Interviewer: How does a nanobody grip a site that mixes charged side chains, greasy patches and exposed backbone, where polar groups need new partners to replace water? Our target is the serine/threonine protein phosphatase PstP from Actinomycetes.

The target sequence is: MKHNIRYAAGSDVGRRREQNEDSGYASGRLLVVADGMGGHAAGELASSAAIAVMRELDATLPETGSDLEAALEGAVHEAARRLVELADIDPARRGMGTTVTAMLWDGYRFALAHLGDSRGYLLRDGALYQMTKDHTLVQSMVDEGRITEDQAAVHPRRSMVLRVLGSEGRAEPDMALREAEPDDRYLLCSDGLTTVLGPEVLHEVLTTVADPAAAVQRLIDLANEGGSPDNVTVIVADVVAPGAGEVSVFRVGAGS

The starting nanobody is: QWQLVESGGGLVQAGGSLRLSCTASGFTFSILAMGWYRQTAGNEREWVAFITPKGSTYYADSVKGRFTISRDNAKNTVYLQMNSLKPEDTAVYYCAAITDPDLTNRHWGQGTPVTVSS

In silico complex, binder last:
């Protein structure tokens, strides 16, 4: 039986930034978080340009019969080409980039595309799984056995992202396809959330706050109360029975 | 580093009982599903039991009714109570932290040997 998603998104500039360089998009089939970077407002441009490409995917993809992974990966590659074009027009934008973490829903499965250090999580049967691996220096050091995850969380270079969607044109996202189950709950977020909130807090909010919009707002509030140094963007989505309440499209963050 | 340390294995006569323990460190135990697996020489590891953070339990058919998995989140410990042991239960038992929902990515402990003599 085809299922719907019930979702909400939110984005906050945070208490330590003047501008929101995050962008987010959520519809009945496409969830995207992009965390932009670069000087001279290039981060806002990079993240909003990636979202614009994802919105084009949402507007044009057939309702049925699509290869979800291929469609989503193709959109990531198109977003990379778009950033190259923008940087070619204005050299001050060279070095701009954005993370992209995106999920595309067909009623049964999610395709996931991930590039950078934004994150995706799945709550299923009370367990919280991180679906994405951060494309950061510290994560590579953890993978090599050089440091622990606890040491990575406080490492001096913990903010060093190794792979993003950049104006250099390279886009090799991590791709996955995952069967959904009833009552699955998904979280997509920028690192402004996870820098200050550990997985125990994420688990507590996701298991105790039933309404996606309330969960989004609670997570943002906790991040700001915890002193997040960055923009905070959050999407929460539940797999629900057919005919359960759908919400309108969310466009949050830069250019919204 | 993620560490999982099993204990409680040993030699036991058929029909006897053993309780295995697995203590976790270096990660957030309370939010992950945990499992027990076992391996005999020359064979692949076989799944035995699985427990979610909220306490839902699942068992392989070969151990249902005889084995009980439990967890203590305050102690970062998962247990396997093994009753009515059979010689066929002889194996090295491994604790695992389950890191994806299709149960294919796991972090393993070092194992604890269990021998059931007839």
């Amino acid at each position: 039986m085809k299922h719907n998603i019930r979702y909400a998104a939110g984005s906050d500039v945070g208490r330590r930034r003047e501008q929101n360089e995050d962008s987010g998009y959520a519809s009945g089939r496409l969830l995207v978080v992009a965390d932009g970077m670069g000087g001279h407002a290039a981060g806002e441009l990079a993240s909003s340009a990636a979202i614009a490409v994802m919105r084009e995917l949402d507007a044009t993809l057939p309702e049925t019969g699509s290869d979800l992974e291929a469609a989503l990966e193709g959109a990531v590659h198109e977003a990379a080409r778009r950033l190259v074009e923008l940087a070619d027009i204005d050299p001050a934008r060279r070095g701009m980039g954005t993370t992209v973490t995106a999920m595309l829903w067909d009623g049964y499965r999610f395709a996931l595309a991930h590039l950078g250090d934004s994150r995706g999580y799945l709550l299923r049967d009370g367990a919280l799984y991180q679906m994405t691996k951060d494309h950061t220096l510290v994560q590579s050091m953890v993978d090599e056995g050089r440091i622990t995850e606890d040491q990575a969380a406080v490492h001096p270079r913990r903010s060093m992202v190794l792979r993003v969607l950049g104006s250099e044109g390279r886009a090799e996202p991590d791709m996955a396809l995952r069967e959904a189950e009833p009552d699955d709950r998904y979280l997509l977020c920028s690192d402004g959330l996870t820098t200050v909130l550990g997985p125990e807090v994420l688990h507590e909010v996701l298991t105790t706050v039933a309404d996606p919009a309330a969960a989004v707002q609670r997570l943002i509030d906790l991040a700001n109360e915890g002193g997040s140094p960055d923009n905070v963007t959050v999407i929460v989505a539940d797999v629900v029975a057919p005919g359960a309440g759908e919400v309108s499209v969310f466009r949050v963050g830069a250019g919204s | 580093q993620w560490q999982l340390v099993e204990s409680g294995g040993g030699l036991v006569q058929a029909g006897g009982s053993l309780r295995l323990s697995c203590t976790a460190s270096g990660f957030t135990f309370s939010i992950l599903a945990m499992g027990w697996y076992r391996q005999t020489a020359g064979n692949e590891r076989e799944w035995v039991a699985f427990i979610t953070p909220k306490g839902s339990t699942y068992y392989a058919d070969s151990v249902k009714g005889r084995f009980t998995i439990s967890r203590d989140n305050a102690k970062n410990t998962v247990y396997l109570q093994m009753n009515s042991l059979k010689p066929e239960d002889t194996a090295v038992y491994y604790c695992a932290a389950i890191t994806d929902p299709d149960l294919t990515n796991r972090h393993w402990g070092q194992g604890t040997p269990v021998t059931v003599s007839s």

Designer: It has to match both shape and chemistry. Every structure and binding outcome here comes from computation, not experiment. Numbering runs sequentially along each chain, without an antibody scheme, and residues are the binder's unless assigned to the target.

Interviewer: What happens with T52R and P53I in CDR2?

Designer: T52 rests against target D125, and P53 against target G126 and A127. The variant ranks far lower, with no reliable binding pose. Although arginine could complement aspartate, its bulk or the loss of proline may disrupt the loop's fit.

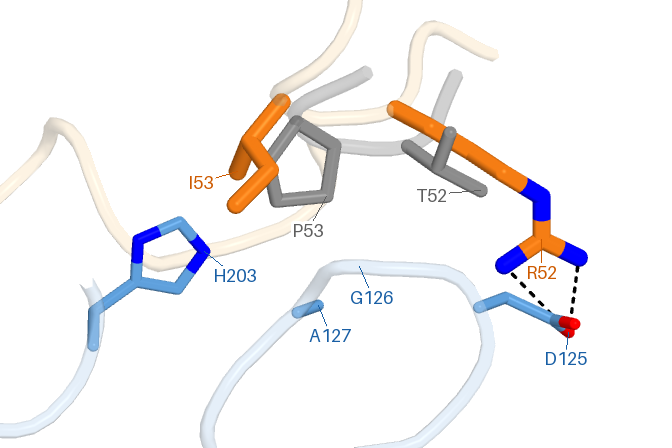
T52R and P53I near target D125, G126 and A127, with old side chains gray, new ones orange and target residues blue. These views use one predicted model apiece and draw its polar contacts as dashes; the discussion ignores those that don't recur across predictions.

Interviewer: And P53G with S56N?

Designer: P53 has those same contacts, while S56 grazes target D125. Predicted binding is greatly reduced, and the nanobody's placement is uncertain. Glycine may loosen a turn that proline holds in shape, but the two edits cannot be separated.

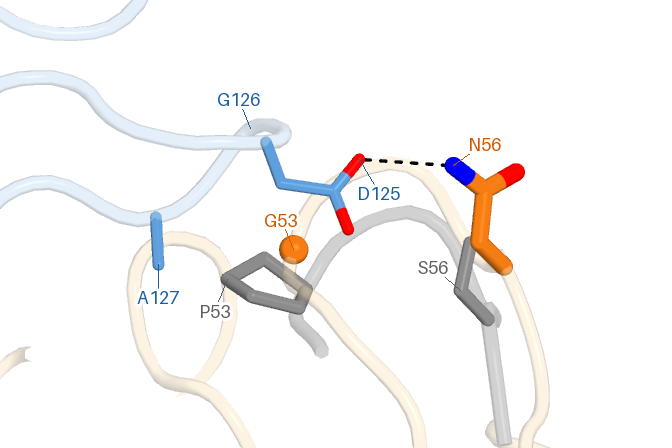
P53G and S56N beside target D125, G126 and A127.

Interviewer: What about F50D, also in CDR2?

Designer: F50 makes no consistent contact with the target. This variant ranks lower and lacks a dependable pose. Direct contacts don't explain it; perhaps the aromatic ring supports the binding loops in a way a small, charged aspartate cannot.

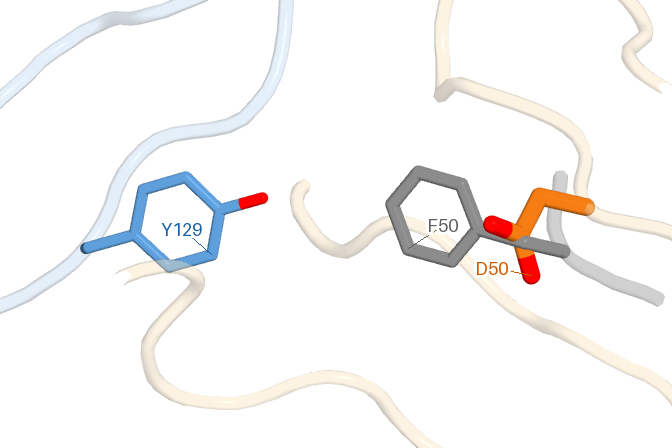
F50D shown with target Y129.

Interviewer: How do I31Y in CDR1 and T99Q in CDR3 fare?

Designer: I31 shares a backbone hydrogen bond with target L128 and lies against target L128, P199 and H203. T99 brushes target Y129. Predicted binding is greatly improved, and this becomes the parent sequence.

Y31 keeps the backbone bond and meets target P199, E200 and H203, while Q99 bonds backbone to backbone with target Q130. A33 now touches target Y129, and target D125 gains a hydrogen bond from T52 and contact with K54. Meanwhile, W2 leaves target E149, and Y58 loses its bond to target D125. Added backbone pairing and a better seated CDR2 may outweigh those losses, though neither edit can take sole credit.

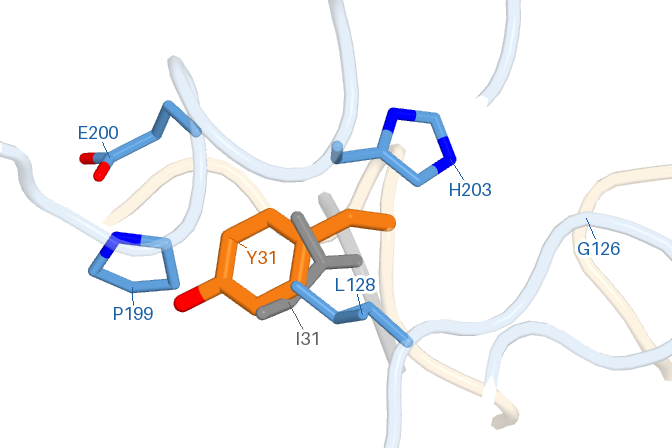
I31Y among target L128, P199, E200 and H203.

Interviewer: What do P53T and P101D do?

Designer: P53 sits on target G126 and A127; P101, in CDR3, nestles against target Y129, M131 and R178. The pair ranks far below the parent sequence, and no convincing complex emerges. Replacing two rigid, nonpolar rings with polar groups may cost both loop shape and packing.

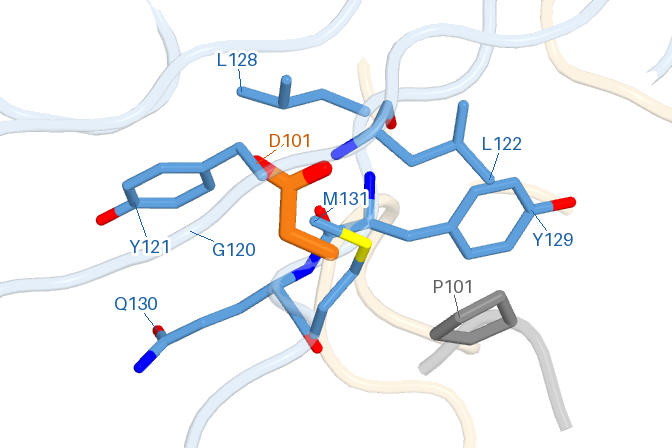
P101D, overlaid on the parent pose, near target Y129, Q130 and M131.

Interviewer: And P53I with K54H?

Designer: Beside P53's contacts, K54 touches target D125 and G126 and forms a backbone hydrogen bond with that aspartate. These edits are predicted to weaken binding sharply, leaving the pose unresolved. Reshaping the turn could misalign that bond.

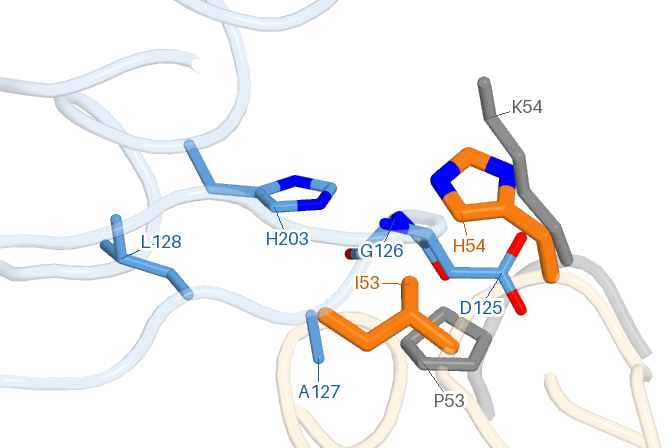
P53I and K54H, overlaid on the parent pose, beside target D125, G126 and A127.

Interviewer: What comes of A33S with S56P?

Designer: A33 contacts target Y129, and S56 now hydrogen bonds to target D125. The variant ranks far lower. S33 adds a hydrogen bond to that tyrosine, but P56 has no lasting contact, and T52 also loses its bond to target D125. Stripping the aspartate of two partners probably outweighs the gain.

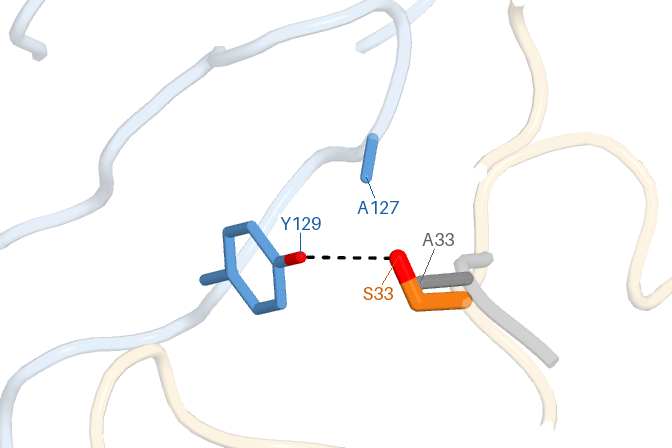
A33S next to target A127 and Y129.

Interviewer: How about Q99F?

Designer: Q99 pairs its backbone with target Q130. The variant ranks higher and is carried forward as the parent sequence. F99 retains the bond, which needs no polar side chain, and framework W2 gains contact and a backbone hydrogen bond with target D150. The ring itself gains no clear target contact, so it may help indirectly by shaping CDR3.

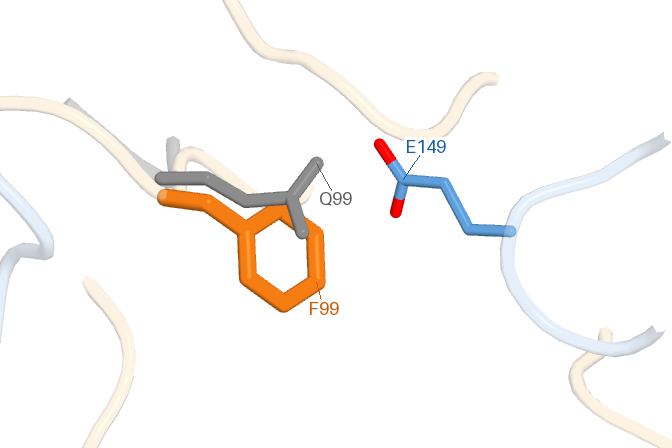
Q99F shown with target E149.

Interviewer: What does D102W do in CDR3?

Designer: D102 forms a salt bridge with target R178. Predicted binding is reduced. W102 lies against target M131, A176 and R178, P101 trades target R178 for target L122, and W2 loses its bond to target D150. Broader packing apparently fails to repay the lost charge pair.

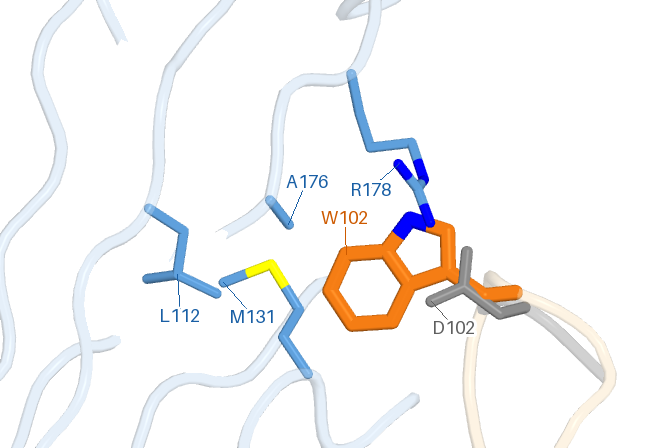
D102W near target M131, A176 and R178.

Interviewer: And N105L, further along that loop?

Designer: N105 only skims target E149. This one ranks lower. Leucine's contact is just as marginal, so the contacts offer no clear explanation.

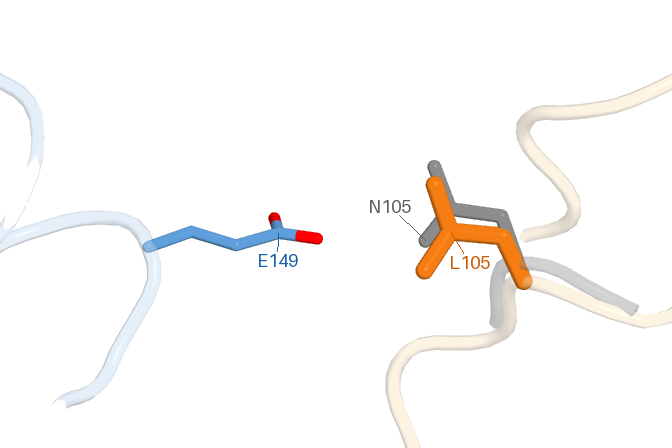
N105L beside target E149.

Interviewer: What about P53N with K54R?

Designer: Together, P53 and K54 cover target D125, G126 and A127. Predicted binding is much reduced, with no trustworthy pose. Arginine preserves the charge, so suspicion falls on losing proline, though neither edit is isolated.

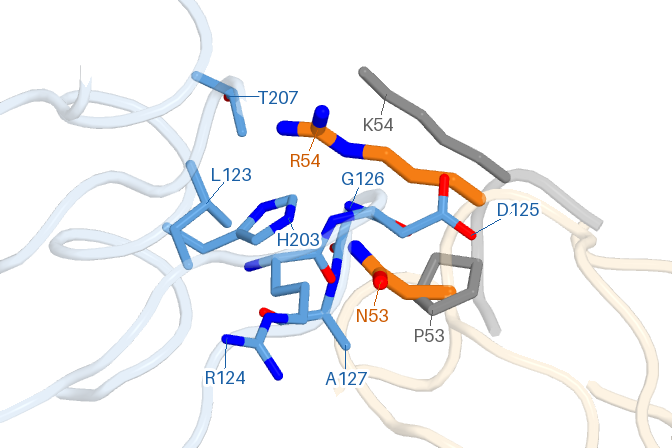
P53N and K54R, overlaid on the parent pose, near target D125, G126 and A127.

Interviewer: How does P101Y fare?

Designer: P101 fits against target Y129, M131 and R178. This single edit is predicted to weaken binding greatly. Y101 touches target L122, M131 and R178 and adds a backbone bond with target Q130, but no longer rests on target Y129. Proline's compact, constrained shape seems to matter more than the added bond.

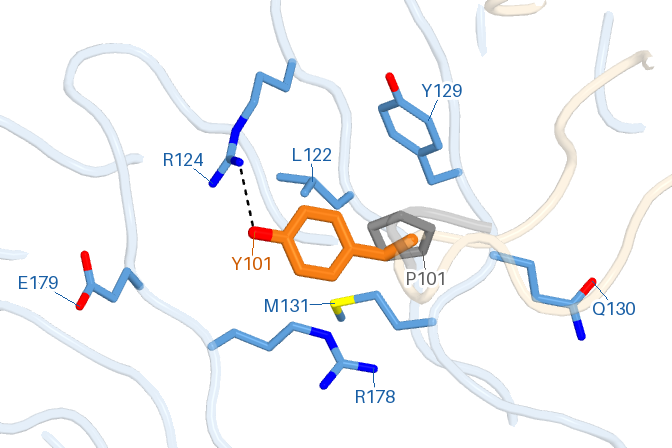
P101Y among target L122, Y129, Q130, M131 and R178.

Interviewer: And A33V with N105H?

Designer: A33 leans on target Y129, and N105 lightly touches target E149. The variant ranks lower. V33 keeps the tyrosine contact, and H105 hydrogen bonds to the glutamate. The contacts don't explain the decline, though branched valine may crowd a space suited to alanine.

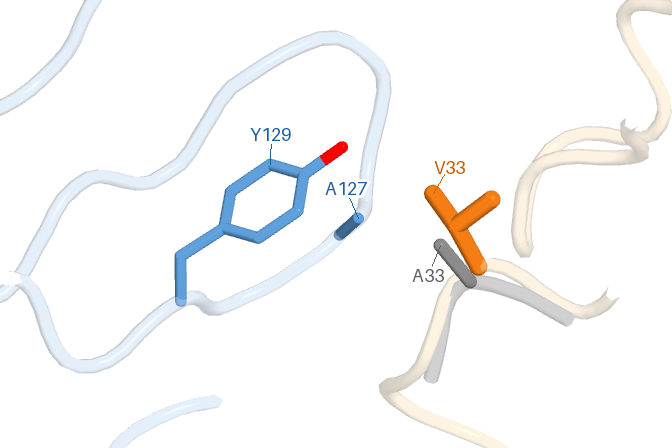
A33V beside target A127 and Y129.

Interviewer: What happens with Y31I and L103F?

Designer: Y31 bonds to the backbone of target L128 and touches target P199, E200 and H203. L103, in CDR3, has no stable target contact. Predicted binding is improved, making this the parent sequence.

I31 keeps those contacts except target E200, F103 grazes target Y129, and W2 shifts from target D150 to target E149. F103 may help settle CDR3, but its effect isn't isolated. Tyrosine at position 31 appears dispensable in this setting.

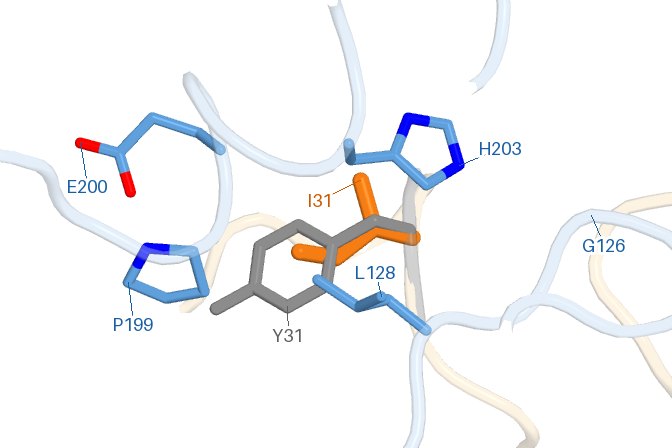
Y31I near target L128, P199, E200 and H203.

Interviewer: How about A33G with D102S?

Designer: A33 meets target Y129, while D102 pairs with target R178. The variant ranks far lower. G33 merely brushes target A127, and S102 holds no regular contact. T52 and K54 lose their bonds to target D125, although I31 and P101 pick up contacts with target L128 and R124, respectively. Removing both a methyl group and a charge may unseat the wider interface.

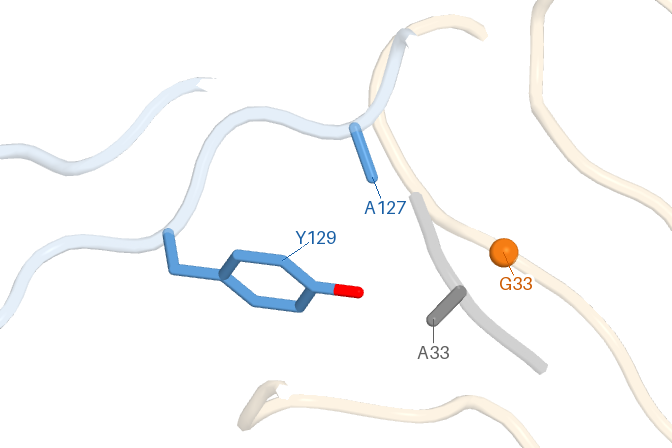
A33G shown with target A127 and Y129.

Interviewer: And K54G with P101E?

Designer: K54 bonds to the backbone of target D125 and also touches target G126; P101 contacts target Y129, M131 and R178. Predicted binding is sharply reduced, and no pose can be assigned with confidence. Both edits add flexibility, which may disorganize two binding loops at once.

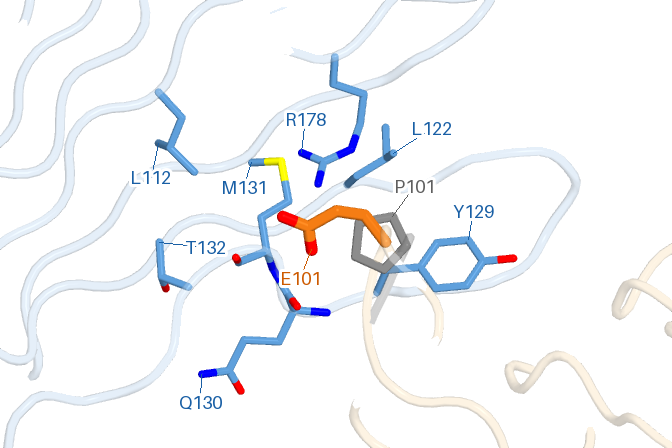
P101E, overlaid on the parent pose, near target Y129, M131 and R178.

Interviewer: Which design ranks highest overall?

Designer: The variant produced by Y31I and L103F, which ranks far higher than the start. Because position 31 returns to isoleucine, its net edits are just T99F and L103F.

Its sequence is: QWQLVESGGGLVQAGGSLRLSCTASGFTFSILAMGWYRQTAGNEREWVAFITPKGSTYYADSVKGRFTISRDNAKNTVYLQMNSLKPEDTAVYYCAAIFDPDFTNRHWGQGTPVTVSS

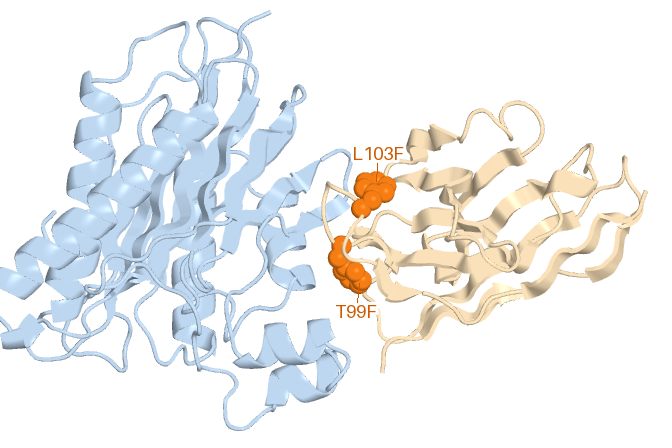
The whole final complex, with the target pale blue, the binder pale orange and the T99F and L103F side chains as orange spheres.

Interviewer: So what does this target want from a binder?

Designer: The predictions favor backbone pairing with the target's strand, from position 31 to target L128 and from position 99 to target Q130. Around that, they favor a hydrophobic side chain at 31 against target P199 and H203, a small alanine at 33 against target Y129, and phenylalanine over glutamine at 99. F103 may add support, while W2 and T28 touch target E149 and E200, respectively.

In CDR2, the favored arrangement surrounds target D125 with hydrogen bonds from the small, polar T52 and S56 and the backbone of K54, with P53 against target G126 and A127. In CDR3, it places proline at 101 against target Y129, M131 and R178, and an acidic residue at 102 opposite that arginine.

The predictions discourage replacing P101, giving up the salt bridge or putting aspartate at position 50. Every variant altering A33 or P53 also ranks lower, though always with a second edit. Above all, an extra hydrogen bond or a larger side chain does not reliably improve predicted binding here; preserving the loops' fit appears to matter more.